Student: The target is an anticodon-binding domain-containing protein from Rhodobacterales, or possibly one domain of it: MAQMTAALVREQGVTFAVVIVKNHVVQSQQQSTATIRAVSASLGCPLVVLMGETNKQLRGNRSDVVRFVANLNPARLPWKKWTV

The starting binder is a nanobody: QVQLQESGGGLVQAGGSLRLSCAASGGINDDYIMAWFRQAPGKAREFAAGIVLELGFTDYEDSVKGRFTISRDNAKNTMYLQMNSLKPEDTAVYYCAAVSLSDTVTILGSDLYDYWGKGTQVTVSS

How does it sit?

Tutor: Every structure and binding outcome here is a prediction, with no experimental measurement behind it. Numbering is sequential along each chain.

In the binder's CDR2, Val52, Leu55 and Phe57 gather around target Trp79. Leu55 also touches target Ile20, and Phe57 reaches Met51, Lys56, Pro74 and Ala75. Binder Asp59 forms a salt bridge with target Arg76 and hydrogen-bonds to Asn73, as does the backbone of binder Thr58. Target Lys81 attracts binder Glu54 and CDR1's Asp31, and pairs backbones with CDR3's Leu101.

Student: In which direction does mutating the binder with Val52Leu and Thr106Leu push binding?

Tutor: Downward, by prediction. Val52 packs on target Trp79, while Thr106 in CDR3 has no steady partner. The variant has no reliable pose. Leucine might crowd the tryptophan, but either mutation could be responsible.

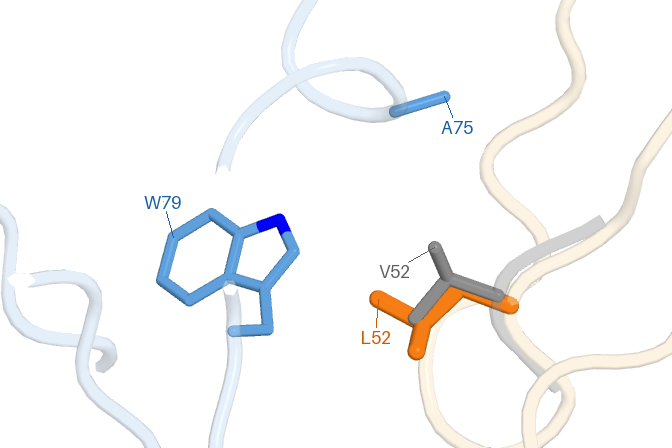
Val52Leu near target Ala75 and Trp79, with the old side chain gray, the new one orange and target residues blue. Here and below, any dashes link polar atoms that lie close in one sampled model; a bond that most other predictions lack is treated as absent in the text.

Student: How does Val99Arg change affinity?

Tutor: It probably lowers the predicted affinity. Val99 in CDR3 has no lasting target contact, so lost contacts cannot explain why the placement becomes uncertain. A long, charged side chain may disturb the loop's base.

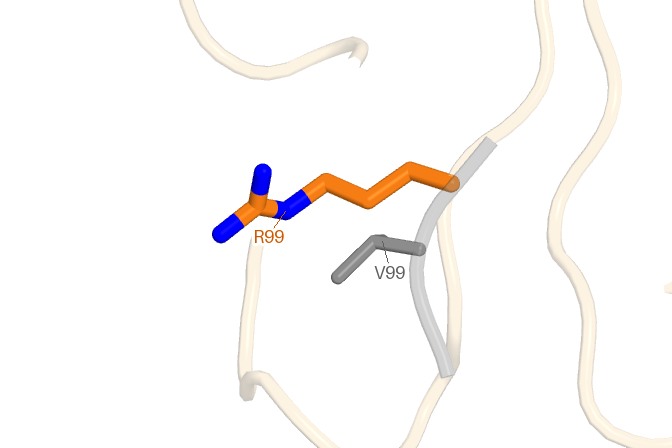
Val99Arg, with no target residue close enough to draw.

Student: Do Glu54Asp and Leu55Val strengthen or weaken the complex?

Tutor: They weaken it in the model, leaving no dependable pose. Glu54 reaches target Thr5 and Lys81, and Leu55 reaches Ile20 and Trp79. Both replacements keep the chemistry but are shorter, so they may fall short of those partners.

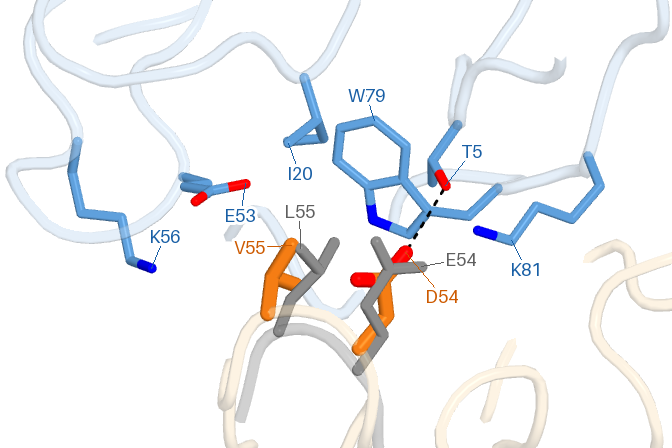
Glu54Asp and Leu55Val near target Thr5, Ile20, Trp79 and Lys81.

Student: What would you anticipate from Leu55Phe, Thr58Leu, Val105Gly and Leu108Arg?

Tutor: A predicted improvement, making this the current lead. Phe55 gives up target Trp79 but spreads across Thr5, Ile20 and Glu53, and binder Phe57 gains Ile20 too. Leu58 keeps the backbone bond to target Asn73.

The CDR3 positions previously had no steady contact. Now Gly105 grazes target Leu77, Pro78 and Trp79, while Arg108 sits near the like-charged Arg76. Broader aromatic packing may help, but no single mutation can claim the gain.

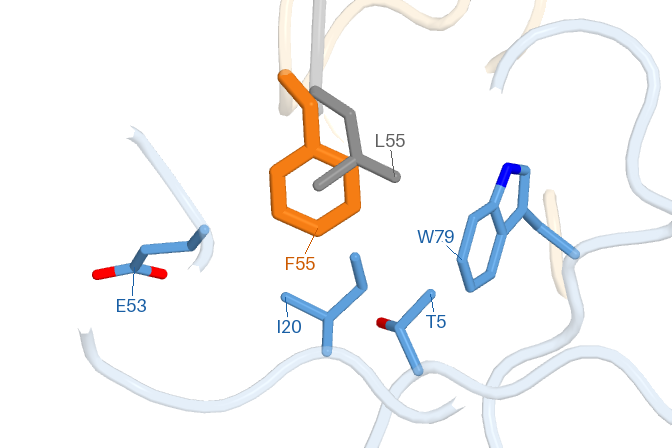
Leu55Phe among target Thr5, Ile20, Glu53 and Trp79.

Student: Which way do Asp31Glu, Phe57Ile, Asp59Asn and Ile107Glu move binding?

Tutor: Sharply downward in the prediction, with no trustworthy pose. Together they lengthen a partner of target Lys81, remove the widely packed Phe57 ring, neutralize the partner of target Arg76 and put a charge where Ile107 touches target Ala75. Any of these could hurt.

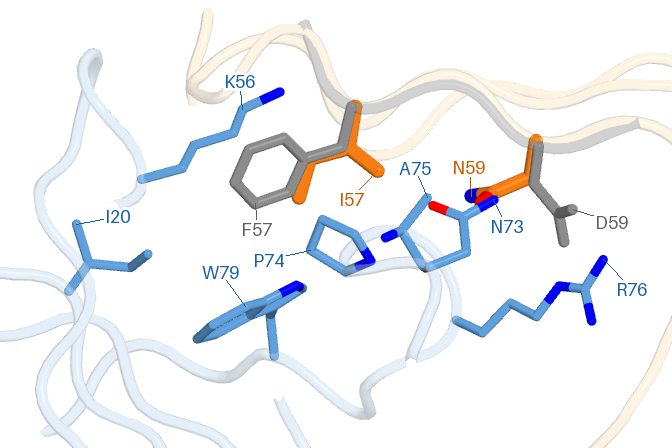
Phe57Ile and Asp59Asn, overlaid on the earlier pose, near target Asn73, Ala75, Arg76 and Trp79.

Student: What does Asp59Ser alone do to affinity?

Tutor: It probably lowers the computed affinity greatly, and the pose becomes uncertain. Asp59 links target Asn73 and Arg76. Serine can hydrogen-bond, but it is shorter and uncharged, which suggests this spot needs the carboxylate.

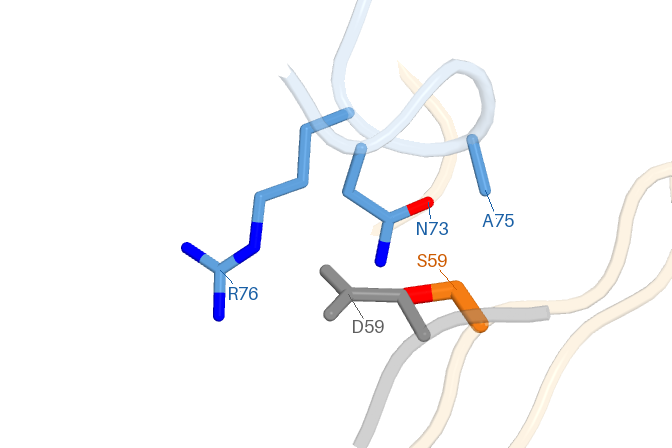
Asp59Ser beside target Asn73, Ala75 and Arg76.

Student: Does Leu58Thr strengthen or weaken the complex?

Tutor: It strengthens the modelled complex, so this round's design becomes the current lead. Either residue bonds to target Asn73 through its backbone, so the contacts don't explain the gain. Restoring threonine does suggest that Leu58 was carried along by more useful mutations.

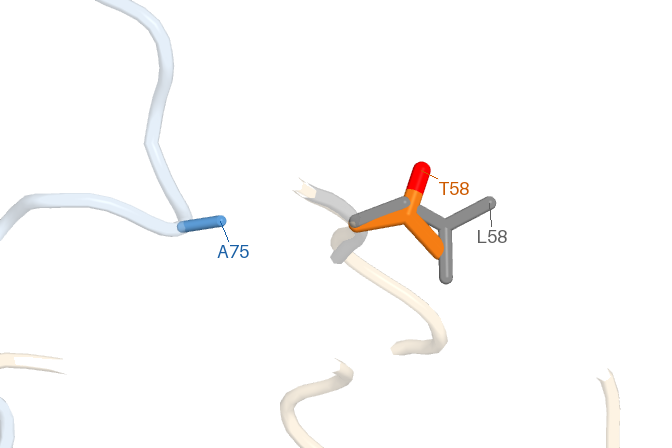
Leu58Thr near target Ala75.

Student: If you tried Phe55Trp with Phe57Val, what would you expect?

Tutor: A steep predicted decline, without a convincing pose. Tryptophan may be too bulky against target Thr5, Ile20 and Glu53, while valine probably cannot span Phe57's patch from target Ile20 to Trp79. Their effects can't be separated.

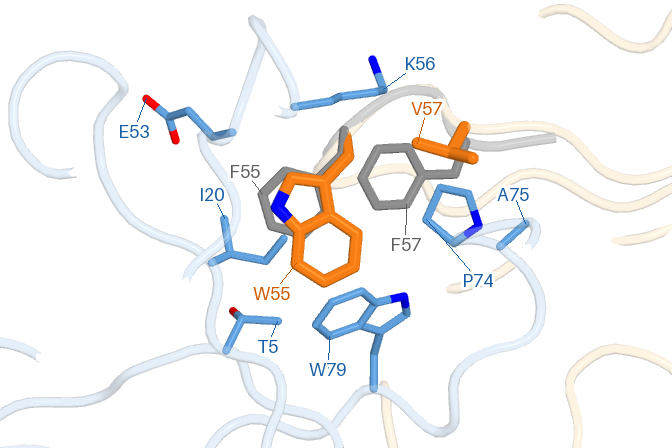
Phe55Trp and Phe57Val, laid onto the earlier pose, near target Thr5, Ile20, Glu53 and Trp79.

Student: In which direction do Ser102Thr and Thr106Leu push binding?

Tutor: Strongly upward, by prediction, and both enter the current lead. Residue 102 only brushes target Lys80, before and after. Leu106, however, packs against target Pro78, which threonine merely grazed.

Its CDR3 neighbors settle in too: Thr104 meets target Pro78, Gly105 forms a backbone hydrogen bond with Trp79, and Ile107 gains Arg76. Leucine plausibly suits the nonpolar proline ring, though Thr102 may contribute. Thr106Leu also appeared in the losing first round, so its companions and surroundings seem to matter.

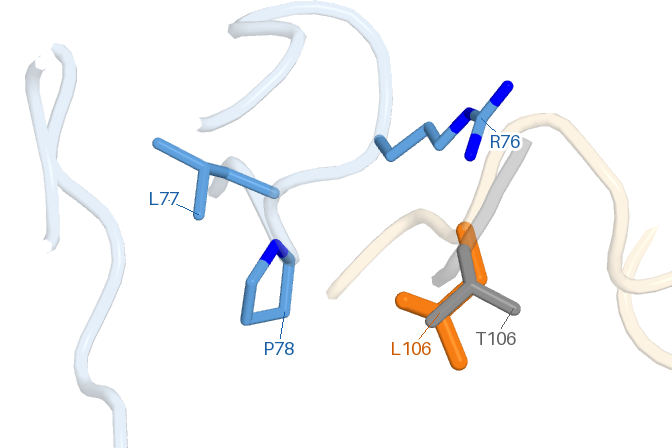
Thr106Leu beside target Arg76, Leu77 and Pro78.

Student: How do Phe57Tyr and Asp103Leu change affinity?

Tutor: They probably cut the predicted affinity severely, and no clear pose emerges. Tyrosine adds a hydroxyl that Phe57's largely nonpolar patch may not accommodate. Asp103 only skims target Trp79 and Lys80, but losing a negative charge near that lysine could also cost.

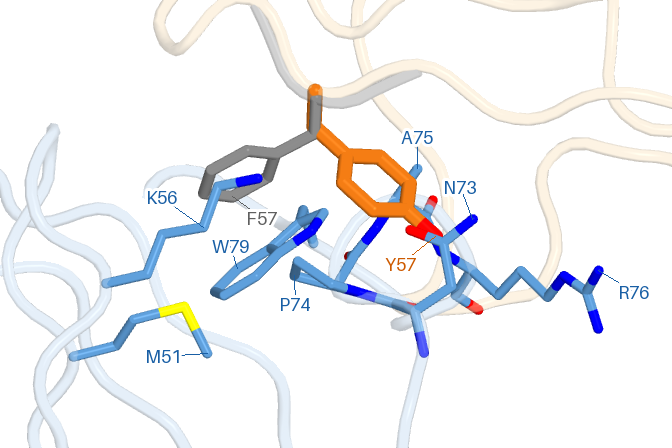
Phe57Tyr, overlaid on the earlier pose, among target Met51, Lys56, Pro74, Ala75 and Trp79.

Student: Do Asn29Asp, Asp103Arg, Arg108Glu and Leu112Asp strengthen or weaken the complex?

Tutor: They greatly weaken it in the model, which finds no secure placement. Asn29 and Leu112 have no steady target partners. Arg103 would bring positive charge toward target Lys80, while Glu108 would seem to suit target Arg76. With so many charges changing, the cause is unclear.

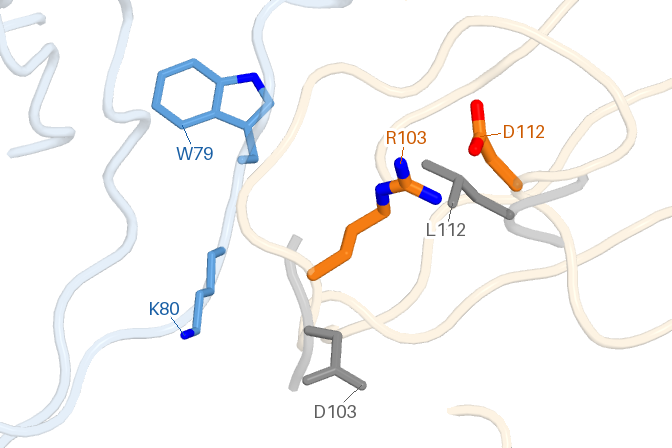
Asp103Arg and Leu112Asp, laid onto the earlier pose, with target Trp79 and Lys80.

Student: What would you anticipate from Asp31His, Val52Ile, Phe55His and Asp103Ile?

Tutor: A large computed decline, with the pose unresolved. His31 gives up the charge that pairs with target Lys81, Ile52 adds bulk against Ala75 and Trp79, His55 brings polarity to Ile20, and Ile103 removes an acid near Lys80. All are plausible costs, none isolated.

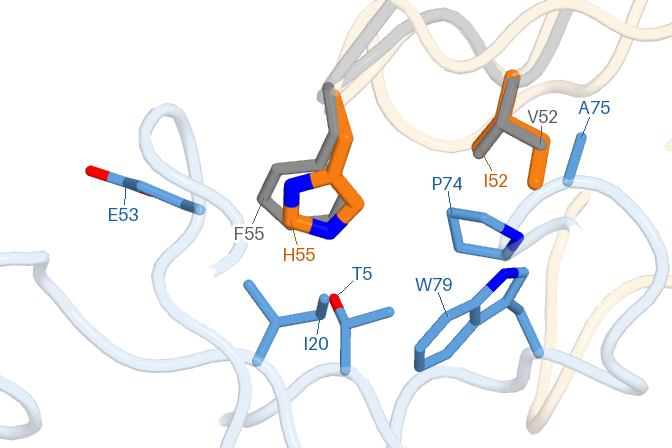
Phe55His and Val52Ile, overlaid on the earlier pose, near target Thr5, Ile20, Ala75 and Trp79.

Student: Where do Phe57Val and Gly105Pro send binding?

Tutor: Far downward, as predicted, and no reliable pose remains. Valine again removes the broad ring. Proline lacks an amide hydrogen and restricts the backbone, so it could disrupt Gly105's pairing with target Trp79.

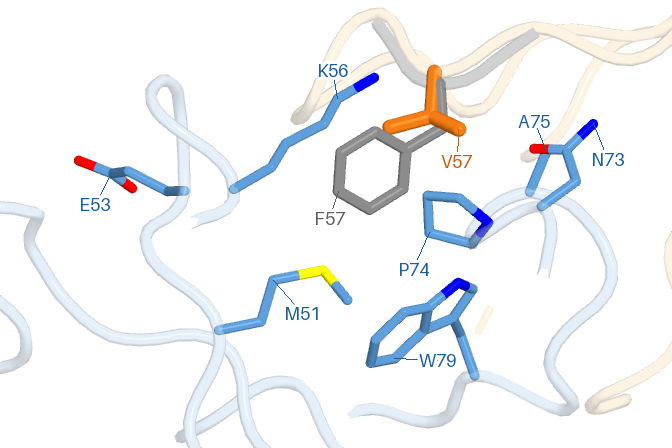
Phe57Val, laid onto the earlier pose, near target Met51, Lys56, Pro74, Ala75 and Trp79.

Student: How does Asp59Gly change affinity?

Tutor: It probably lowers the predicted affinity a great deal, leaving the placement in doubt. Glycine has no side chain to offer target Asn73 or Arg76. Like serine, it points to the carboxylate as an anchor.

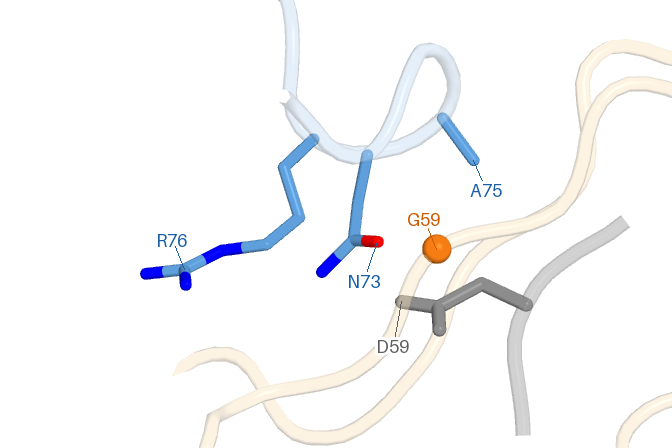
Asp59Gly beside target Asn73, Ala75 and Arg76.

Student: Do Ile107Val and Arg108Leu strengthen or weaken the complex?

Tutor: They weaken the computed complex badly, and it has no settled pose. Valine trims a side chain that packs on target Ala75 and Arg76. Leucine removes an apparent repulsion with Arg76, yet either that is insufficient or the arginine was useful.

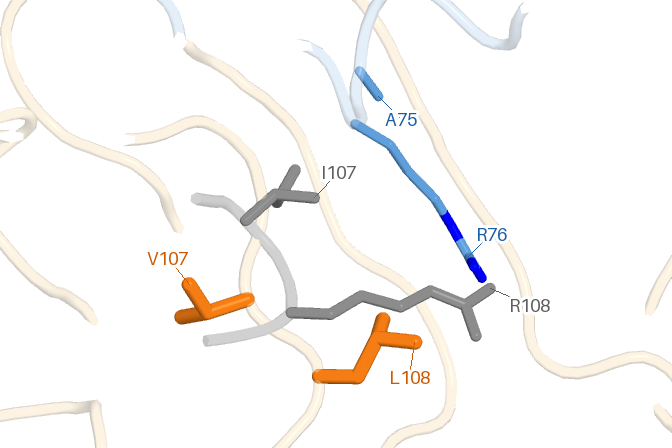
Ile107Val and Arg108Leu near target Ala75 and Arg76.

Student: If you tried Arg108Glu alone, what would you expect?

Tutor: A large predicted decline. The like-charge pairing with target Arg76 does become a salt bridge, and binder Thr104 gains a hydrogen bond to the backbone of target Pro78. But packing is lost between binder Asp31 and target Lys81, Val52 and target Ala75, and Thr104 and target Pro78. The new bridge may shift the binder away from a better overall fit.

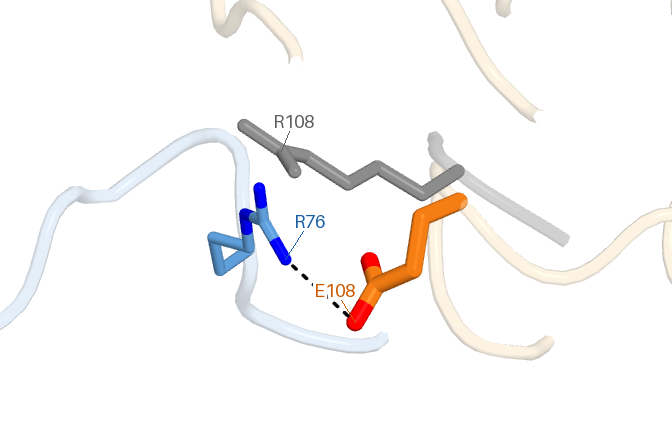
Arg108Glu beside target Arg76.

Student: In which direction do Thr104Tyr and Arg108Glu push binding?

Tutor: Steeply downward in the model, with no credible pose. Tyrosine may be too large where Thr104 rests on target Pro78, but Arg108Glu is already costly alone, so we can only say that tyrosine doesn't rescue it.

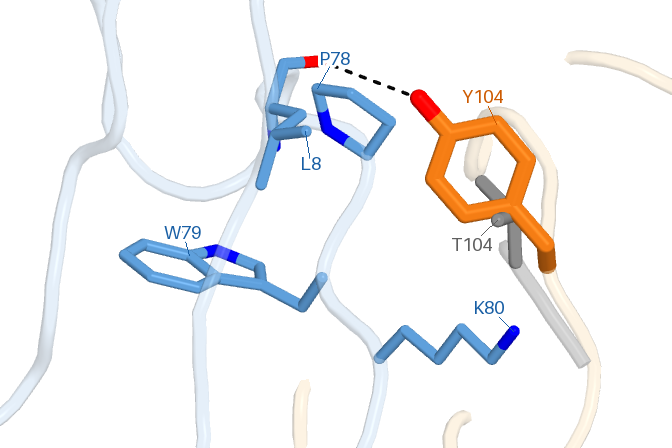
Thr104Tyr near target Leu8, Pro78, Trp79 and Lys80.

Student: Which design comes out best overall?

Tutor: The lead from round nine, carrying Leu55Phe, Ser102Thr, Val105Gly, Thr106Leu and Leu108Arg. It is predicted to bind far better than the start, with a confidently modelled interface: QVQLQESGGGLVQAGGSLRLSCAASGGINDDYIMAWFRQAPGKAREFAAGIVLEFGFTDYEDSVKGRFTISRDNAKNTMYLQMNSLKPEDTAVYYCAAVSLTDTGLIRGSDLYDYWGKGTQVTVSS

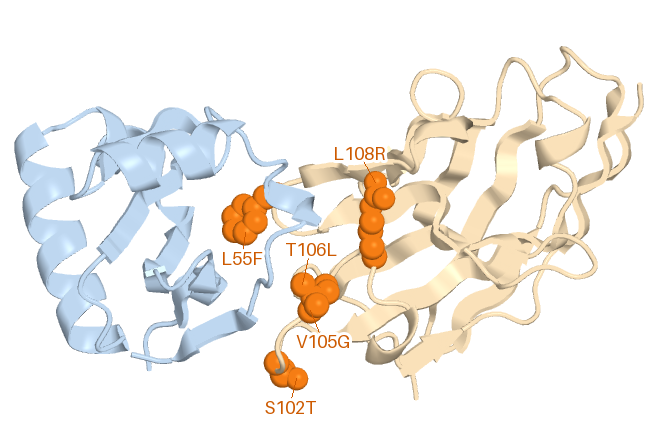
The whole final complex, with the target pale blue, the binder pale orange and side chains that differ from the start as orange spheres.

Student: So what does this target want from a binder?

Tutor: The predictions favor nonpolar cover around target Ile20, Ala75 and Trp79, supplied by a compact Val52 and phenylalanines at binder positions 55 and 57. They favor acidic partners for its basic residues: Asp31 and Glu54 for Lys81, and Asp59, the best-supported anchor, for Arg76 and nearby Asn73.

In CDR3, they favor Leu101 and Gly105 pairing backbones with target Lys81 and Trp79, Thr104 and Leu106 against Pro78, and Ile107 against Ala75 and Arg76.

They disfavor removing the acid at binder position 59, putting arginine at 99, or putting glutamate at 108 despite its tempting salt bridge. Replacing either phenylalanine also looks risky, though those mutations always came with others.